# Mutating an antibody Fv against the sulfur carrier protein ThiS

The target was bacterial ThiS: MRVRYGQQEYEFAERMSVRKLLERLGVLPETVVVVRNEEIVTEDEMLDINDEVELIRVVSGGRAGV

The starting design was an antibody Fv: VH: QVQLQESGPGLVKPSETLSLTCTVSGGSIRHFLYSNGWIRQPPGKGLEWIGSIPYLVPPEYNPSLKSRVTISVDTSKNQFSLKMNSMTAADTAVYYCARAKLLLEGNELFIHDPYILYWGQGTLVTVSS VL: QSALTQPPSVSGAPGQRVAISCTGSSANIGAGYDVHWYQQLPRTAPKLLIYGNDQRPSGVPDRFSGSQSGTSASLVITGLQPEDEADYFCQSFDSSSNQRVFGTGTKVTVL

Backbone model:
């Protein structure tokens, strides 16, 4: 699977859960939304070798003030 | 076209619990760019945000109401709900369900800047014995 | 009191310009949170008019414009029309109370 998080890109040659991916990247689940092939997926859902995955950072501050 | 419809009782007795449901049609409740929420308006008065639940992010509530409000999602029915305990006459208002669009800039999703794109028709809830 | 204060009413003749202020603080508008505007026609639900300080959604006439400066925002209606007679609410996020807040509301009267 190909994973994008901001400017960082990762490749994994194995099937894993969203939870496992976040653990490997050191990313707290509450800080991101995970998008698989343009669909939202939850921590318990599986990611396959050919998936395109994007992690979107959740921001609580204002646009100009962050 | 996304449409929102409130359902629930129009009359609630003092101290009882209000339960309202919002049914979403024309779009999935599971969309990550949208937050689902509730707003109320006492007759002849302004708008008050009650709370909202972004997809996959914990719910947020108006601090003055937080102790007695719960917002929940039923994805199998494409619905979200409001439960408000200990109703008083001061809670008489039109209740709107709403879907707000979150701002996505690059890889950042801003959860405090959503704008309410879809409003339900509103349902009047009267608190009276 | 609301964290966002608006004048209770403004009025103008058809074709005139009216402006509605939304006065906030360093904890909301001044902290960089966007201002959104909603129009509420009599006995109807509110409808989005302006988002992200100055963006018009599809279907909103260009005689409506928004701006933000410092801790305040403004909605301007040029070429005032009879159908613009409504209540107008600003909305932002207030970090000091950690909540989404609506302005106090402004009734626009067309003379």
């Amino acid at each position: 699977m190909r994973v994008r998080y901001g400017q960082q890109e990762y490749e994994f040659a194995e099937r894993m859960s969203v939870r496992k991916l976040l653990e490997r990247l050191g990313v707290l689940p509450e800080t991101v939304v995970v998008v698989r092939n343009e669909e939202i997926v939850t921590e318990d859902e599986m990611l396959d070798i050919n998936d395109e995955v994007e992690l979107i950072r959740v921001v609580s501050g204002g646009r100009a003030g962050v | 076209q996304v449409q929102l419809q409130e359902s629930g009782p129009g009359l609630v007795k003092p101290s009882e619990t209000l339960s309202l449901t919002c049914t979403v049609s024309g779009g999935s409740i599971r969309h990550f760019l949208y937050s689902n929420g509730w707003i109320r308006q006492p007759p002849g008065k302004g708008l008050e945000w009650i709370g909202s639940i972004p997809y996959l992010v914990p719910p947020e509530y108006n601090p003055s109401l937080k102790s007695r409000v719960t917002i929940s999602v039923d994805t199998s029915k494409n619905q979200f709900s409001l439960k408000m305990n200990s109703m008083t006459a001061a809670d008489t208002a039109v209740y709107y369900c709403a879907r707000a669009k979150l701002l996505l800039e690059g890889n950042e999703l801003f959860i405090h800047d959503p704008y309410i794109l879809y409003w339900g028709q509103g349902t009047l809830v009267t608190v009276s014995s | 009191q609301s964290a966002l204060t608006q004048p209770p009413s403004v009025s103008g003749a058809p074709g005139q310009r009216v402006a509605i202020s939304c006065t906030g603080s360093s904890a909301n508008i001044g902290a960089g949170y966007d201002v959104h505007w909603y129009q509420q026609l009599p006995r109807t639900a509110p409808k989005l008019l302006i988002y992200g300080n100055d963006q018009r959604p599809s279907g909103v006439p260009d005689r409506f414009s928004g701006s933000q400066s410092g801790t305040s925002a403004s909605l301007v209606i040029t070429g005032l029309q009879p159908e613009d007679e409504a209540d107008y609410f600003c909305q932002s996020f207030d970090s000091s109370s950690n909540q989404r807040v609506f302005g106090t509301g402004t009734k626009v009267t067309v003379l």

Binder residues are marked HC (heavy chain) or LC (light chain) and numbered sequentially along each chain; unmarked residues belong to the target. All structures and outcomes came from computation, and nothing was measured experimentally.

CDR-H3 ran alongside the target's last strand, pairing backbones with Arg57 and Val59. HC Phe32 rested on Val33, Ile40 and Ile56. HC Glu108 formed a salt bridge with Arg57, while HC Glu105 and LC Asp34 bridged to Arg63 in the glycine-rich tail. Each step was compared with the parent, the best design so far.

## Step 1: HC I111M and LC N53Q

HC Ile111 lay against Val58 and Ser60 and hydrogen-bonded to Val59's backbone; LC Asn53 grazed Arg63. The pair was predicted to be tolerated, without gain, and was not adopted. Methionine lost Ser60 but kept Val58 and the backbone bond, perhaps the more important contacts. Glutamine stayed peripheral.

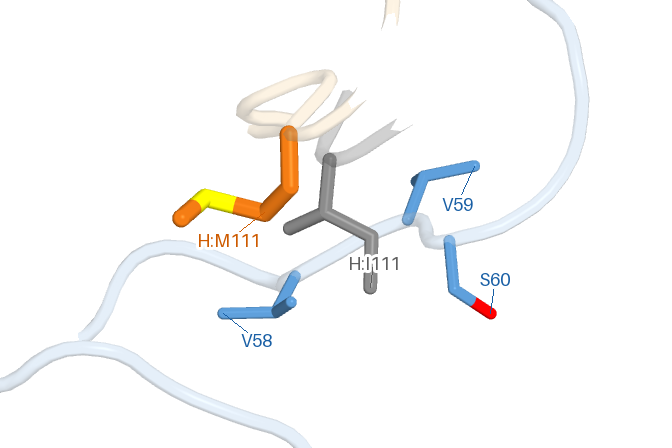
HC I111M beside Val58, Val59 and Ser60, with old side chains gray, new ones orange and target residues blue. Here and below, any dashes link polar atoms that lie close in one sampled model; the text goes by what most predictions agree on, which may be fewer bonds.

## Step 2: HC N36W/I111L/H112G

HC Asn36 had no stable target contact, HC Ile111 sat as before, and HC His112 touched Ser60 and bonded to its backbone. Predicted to be advantageous, this combination became the parent. HC Leu111 added packing on Val59, HC Gly112 bonded to Gly61's backbone, and HC Trp36 made no lasting contact. Glycine may have let the backbones pair further, though no mutation was isolated.

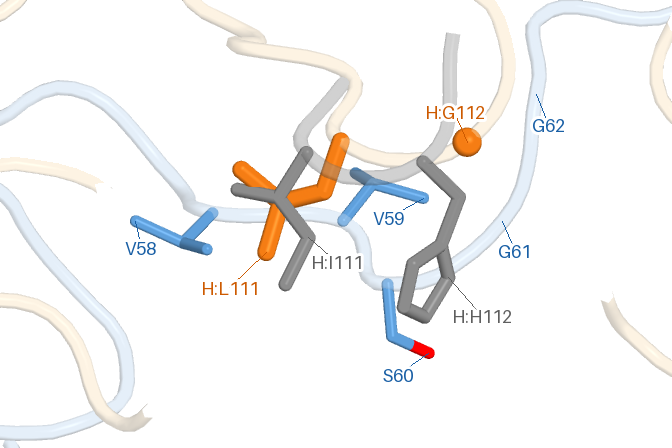
HC I111L/H112G along the target from Val58 to Gly62.

## Step 3: HC F110Y/D113H

HC Phe110 covered Val59, Gly62 and Arg63; HC Asp113 touched Gly62 and bonded to Arg63's backbone. The prediction was severely damaging. Both replacements kept those contacts, although HC Leu111 lost packing on Val59. Removing a negative charge near Arg63 was one plausible cause.

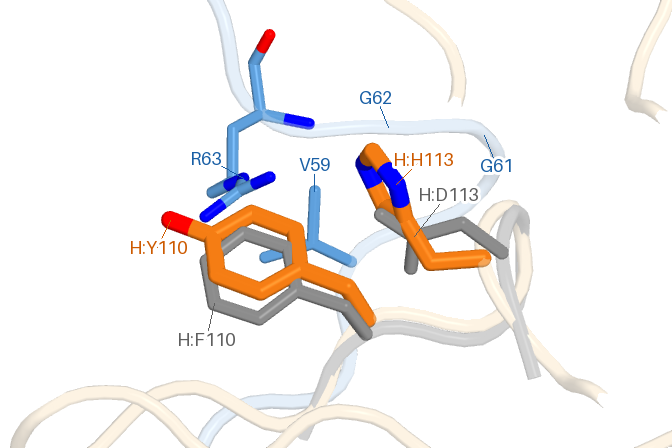
HC F110Y/D113H with Val59, Gly61, Gly62 and Arg63.

## Step 4: HC L109K/G112A and LC Y33N

HC Leu109 paired backbones with Arg57 and Val59, HC Gly112 with Gly61, and LC Tyr33 lay against Gly62, Arg63 and Ala64. Together the mutations were predicted to be severely damaging, and no reliable binding mode emerged. Lysine near Arg57, crowding by alanine or the lost aromatic ring could each have contributed.

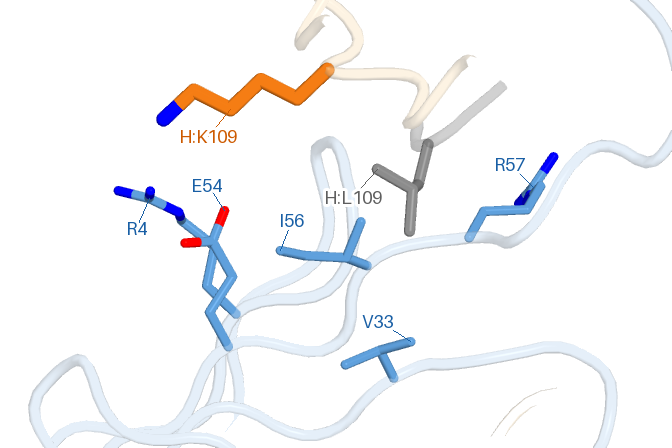
HC L109K overlaid on the parent's pose, near Val33, Ile56 and Arg57.

## Step 5: HC R30P and LC G32F/Y33W

HC Arg30 brushed Ile40, LC Gly32 skimmed Arg63 through Gly65, and LC Tyr33 supported the tail. This set was predicted to be highly damaging. Proline made no stable contact, phenylalanine only grazed Ala64, and tryptophan lost Arg63. Larger rings may have fitted the tail poorly, but proline could also have distorted CDR-H1.

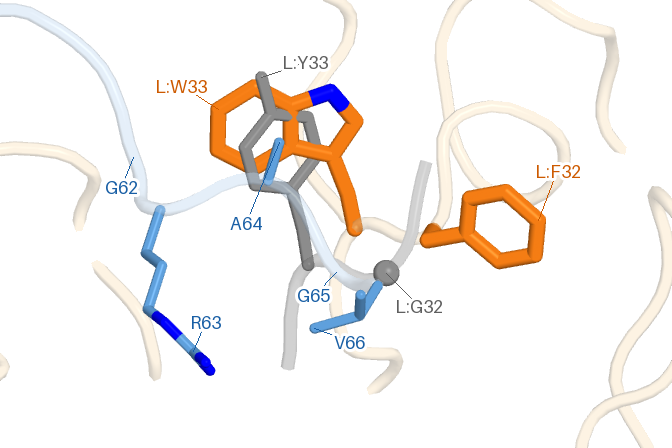
LC G32F/Y33W beside the tail from Gly62 to Val66.

## Step 6: HC L103R/F110I and LC G32S

HC Leu103 and HC Phe110 both leaned on Arg63, which LC Gly32 only brushed. The model predicted a damaging effect. Arginine bonded to Arg63's backbone, serine bonded to Gly65's, and isoleucine kept phenylalanine's partners. A positive charge beside Arg63, or the missing ring, may have outweighed the new bonds.

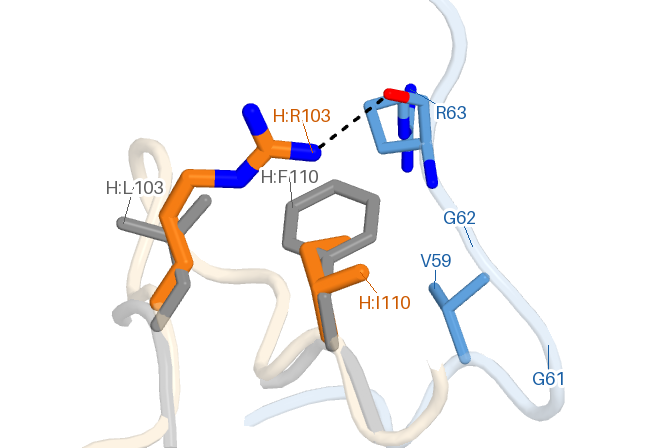
HC L103R/F110I with Val59, Gly61, Gly62 and Arg63.

## Step 7: HC A100L/F110Y

HC Ala100 had no persistent target contact, while HC Phe110 spanned Val59, Gly62 and Arg63. The pair was predicted to be advantageous and was carried forward. Tyrosine kept the same partners and leucine gained none, yet CDR-H1 engaged further: HC Ser28 bonded to Glu39 and HC Arg30 to Ile40's backbone. An indirect adjustment of the loops seemed plausible.

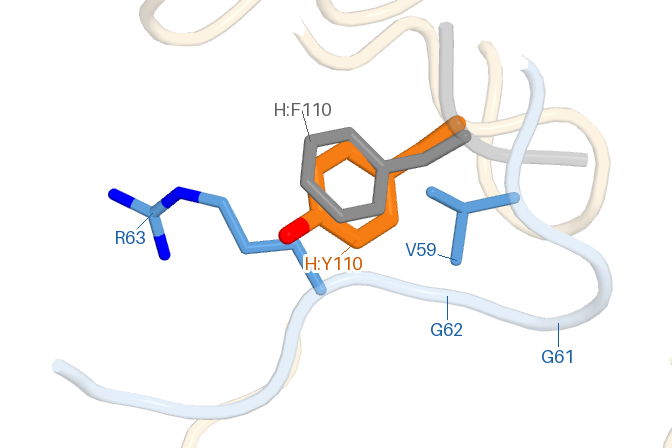
HC F110Y against Val59, Gly61, Gly62 and Arg63.

## Step 8: HC D113H

HC Asp113 still touched Gly62 and bonded to Arg63's backbone. Its mutation alone was predicted to be severely damaging. Histidine preserved both contacts, but the LC lost backbone bonds to Gly65, and LC Tyr33 lost Arg63. Aspartate's charge or compactness probably helped position the tail, which could also explain step 3.

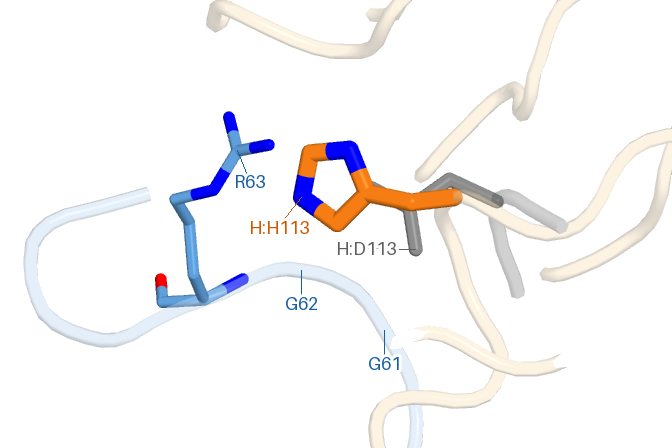
HC D113H near Gly61, Gly62 and Arg63.

## Step 9: HC L109Y

HC Leu109 held Arg57 and Val59 through its backbone. Tyrosine here was predicted to be strongly damaging. It retained those bonds and added packing on Val33 and Ile56, while HC His31, HC Leu103 and HC Glu108 each lost a packing contact. The ring may have displaced its neighbors.

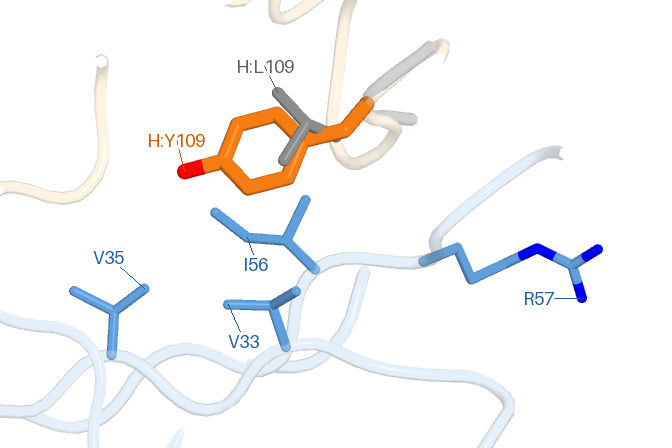
HC L109Y among Val33, Val35, Ile56 and Arg57.

## Step 10: HC F32D/L109N and LC Y33L

HC Phe32 nestled among Val35, Glu38, Ile40 and Ile56, HC Leu109 paired with the strand, and LC Tyr33 backed the tail. A severely damaging result was predicted, with no dependable placement on the target. Aspartate would suit a hydrophobic patch beside Glu38 poorly, although all three mutations were suspects.

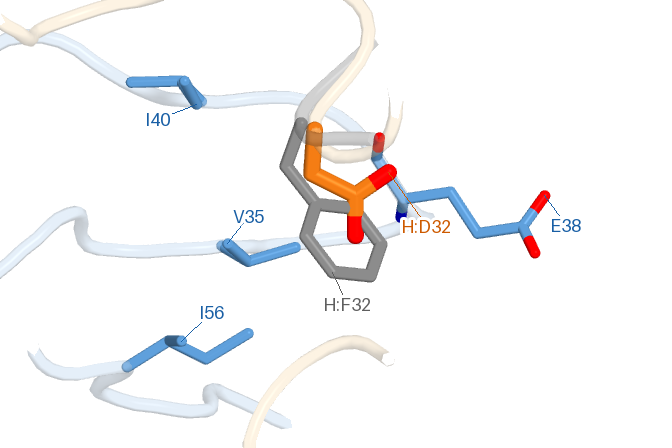
HC F32D overlaid on the parent's pose, with Val35, Glu38, Ile40 and Ile56.

## Step 11: HC K101R

HC Lys101 made no stable contact with ThiS. Arginine was predicted to be tolerated, with no real change, so the parent stood. It likewise stayed clear of the target and preserved the charge, which probably explained the indifference.

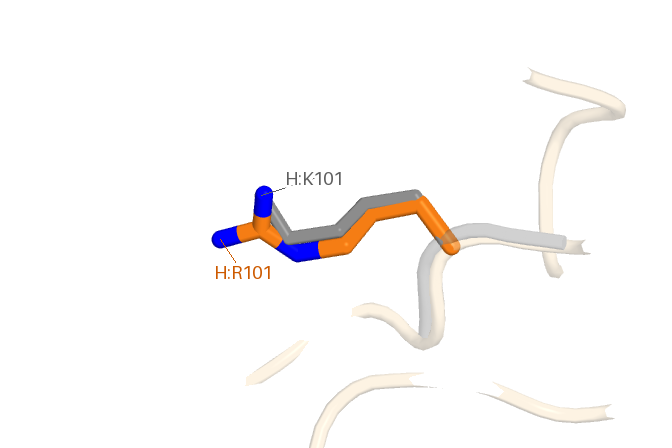
HC K101R, with no target residue close enough to draw.

## Step 12: HC S28L

HC Ser28 hydrogen-bonded to Glu39. The prediction for leucine was damaging. It touched Glu39 but lacked a hydroxyl, and nonpolar packing was probably a poor substitute beside a carboxylate.

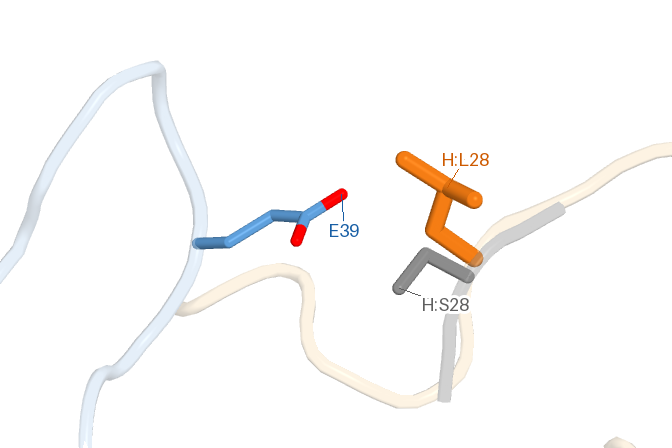
HC S28L next to Glu39.

## Step 13: HC G112T

HC Gly112 shared a backbone bond with Gly61. This mutation was predicted to be damaging. Threonine touched Ser60 through Gly62 and still bonded to Gly61, but HC Asp113 exchanged its hold on Gly62 and Arg63's backbone for a salt bridge. A side chain here apparently shifted the tail.

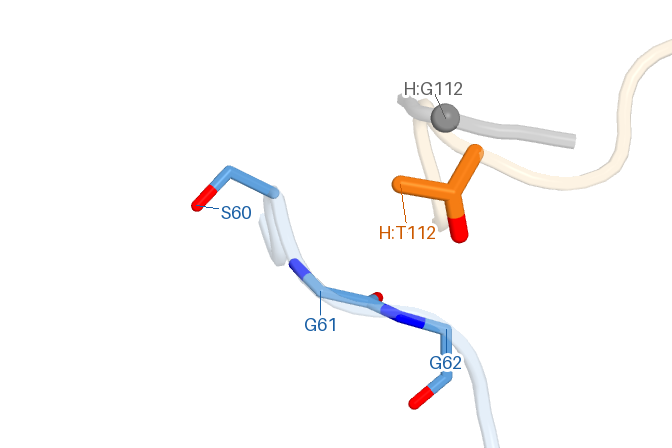
HC G112T alongside Ser60, Gly61 and Gly62.

## Step 14: HC Y110F and LC S97L

HC Tyr110 covered Val59, Gly62 and Arg63; LC Ser97 had no lasting contact. These mutations were predicted to be tolerated, ranking about level, and were not kept. Phenylalanine retained the same partners and leucine found none. The hydroxyl thus seemed dispensable, hinting that HC A100L mattered more in step 7.

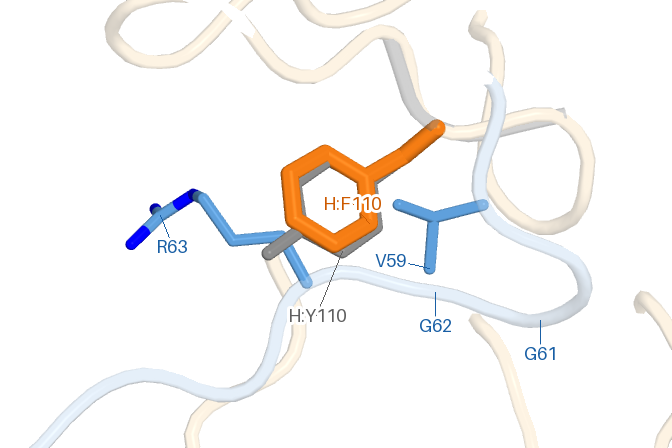
HC Y110F with Val59, Gly61, Gly62 and Arg63.

## Step 15: HC N107D/Y110R

HC Asn107 touched Gly6 and bonded to Arg57's backbone, while HC Tyr110 bridged strand and tail. The predicted effect was highly damaging. Aspartate kept asparagine's contacts, but arginine reached only Val59. Repulsion from Arg63 and loss of the flat ring were likely, though unisolated, causes.

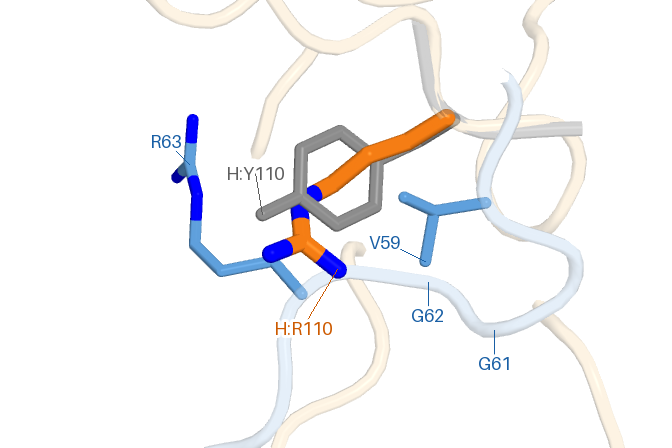
HC Y110R near Val59, Gly61, Gly62 and Arg63.

## Step 16: HC L104A/G112T

HC Leu104 just brushed Ile56, and HC Gly112 bonded to Gly61. The combination was predicted to be severely damaging. Alanine made no stable contact, threonine touched only Gly62, and the salt bridge from HC Glu105 to Arg63 disappeared. The loss exceeded that of threonine alone, suggesting that leucine helped support CDR-H3.

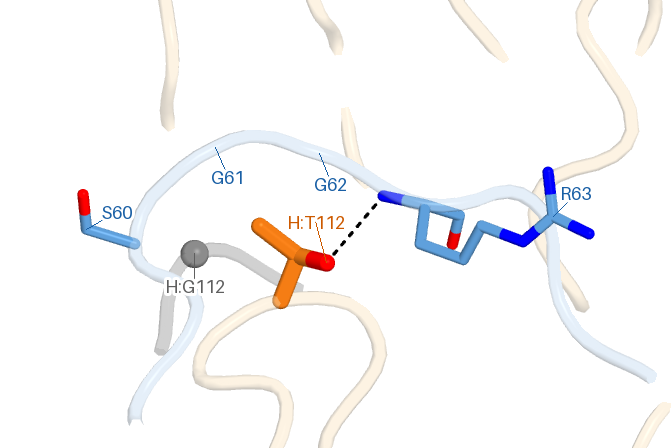
HC G112T with the target from Ser60 to Arg63.

## Step 17: HC F32M

HC Phe32 packed among Val35, Glu38, Ile40 and Ile56 and bonded to Glu38's backbone. Methionine was predicted to be strongly damaging. It touched Val33, Ile40 and Ile56 but lost Val35 and Glu38, and the bonds from HC Ser28 and HC Arg30 vanished. The rigid ring apparently anchored CDR-H1 in a way that hydrophobicity alone could not.

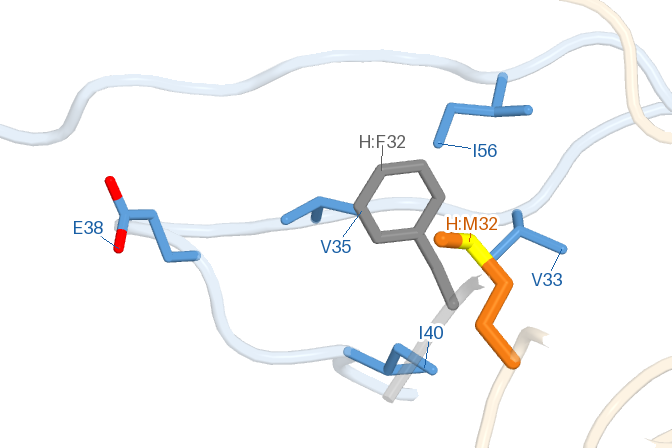
HC F32M among Val33, Val35, Glu38, Ile40 and Ile56.

## Step 18: HC P54L

HC Pro54 had no stable contact with the target. Leucine was predicted to be advantageous and was retained. It joined HC Tyr55 and HC Leu56 on Ile40, and this fuller hydrophobic cover presumably outweighed a lost salt bridge between HC Arg30 and Glu45.

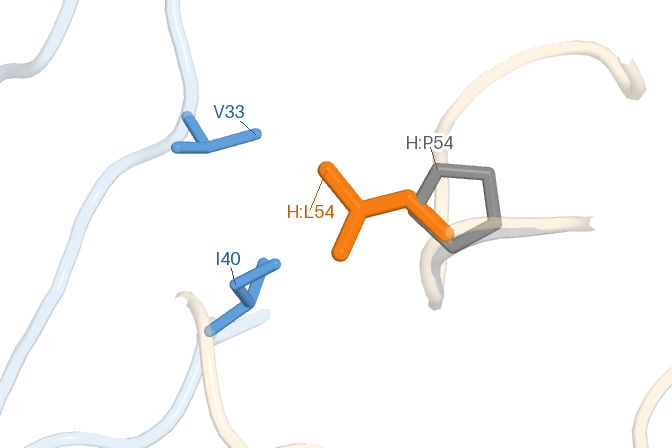
HC P54L near Val33 and Ile40.

## The resulting design and the target's preferences

The best design carried HC N36W/P54L/A100L/F110Y/I111L/H112G and an unchanged LC. It was predicted to be far better than the start, with a confidently modelled interface.

Its sequence was: VH: QVQLQESGPGLVKPSETLSLTCTVSGGSIRHFLYSWGWIRQPPGKGLEWIGSILYLVPPEYNPSLKSRVTISVDTSKNQFSLKMNSMTAADTAVYYCARLKLLLEGNELYLGDPYILYWGQGTLVTVSS VL: QSALTQPPSVSGAPGQRVAISCTGSSANIGAGYDVHWYQQLPRTAPKLLIYGNDQRPSGVPDRFSGSQSGTSASLVITGLQPEDEADYFCQSFDSSSNQRVFGTGTKVTVL

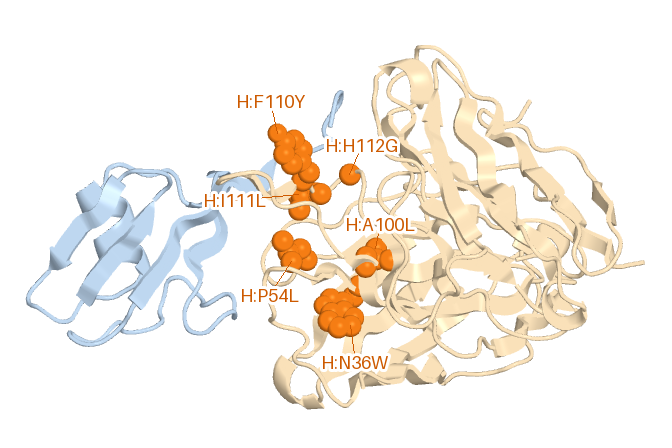
The final complex, with the target pale blue, the binder pale orange and side chains differing from the start as orange spheres.

The predictions favored backbone pairing along Arg57, Val59 and Gly61, with leucine at HC 109, a flexible or branched nonpolar side chain at HC 111 and glycine at HC 112. The patch around Val35, Ile40 and Ile56 was best served by phenylalanine at HC 32 and leucine at HC 54, with serine at HC 28 bonding to Glu39. The tail and its Arg63 favored aspartate at HC 113 and appeared to suit glutamate at HC 105, phenylalanine or tyrosine at HC 110, and tyrosine at LC 33.

The predictions argued against bulk at HC 109 or HC 112, loss of the HC 32 ring and, less directly, positive charge near Arg63. Extra contacts tended not to help when neighboring ones were lost in exchange.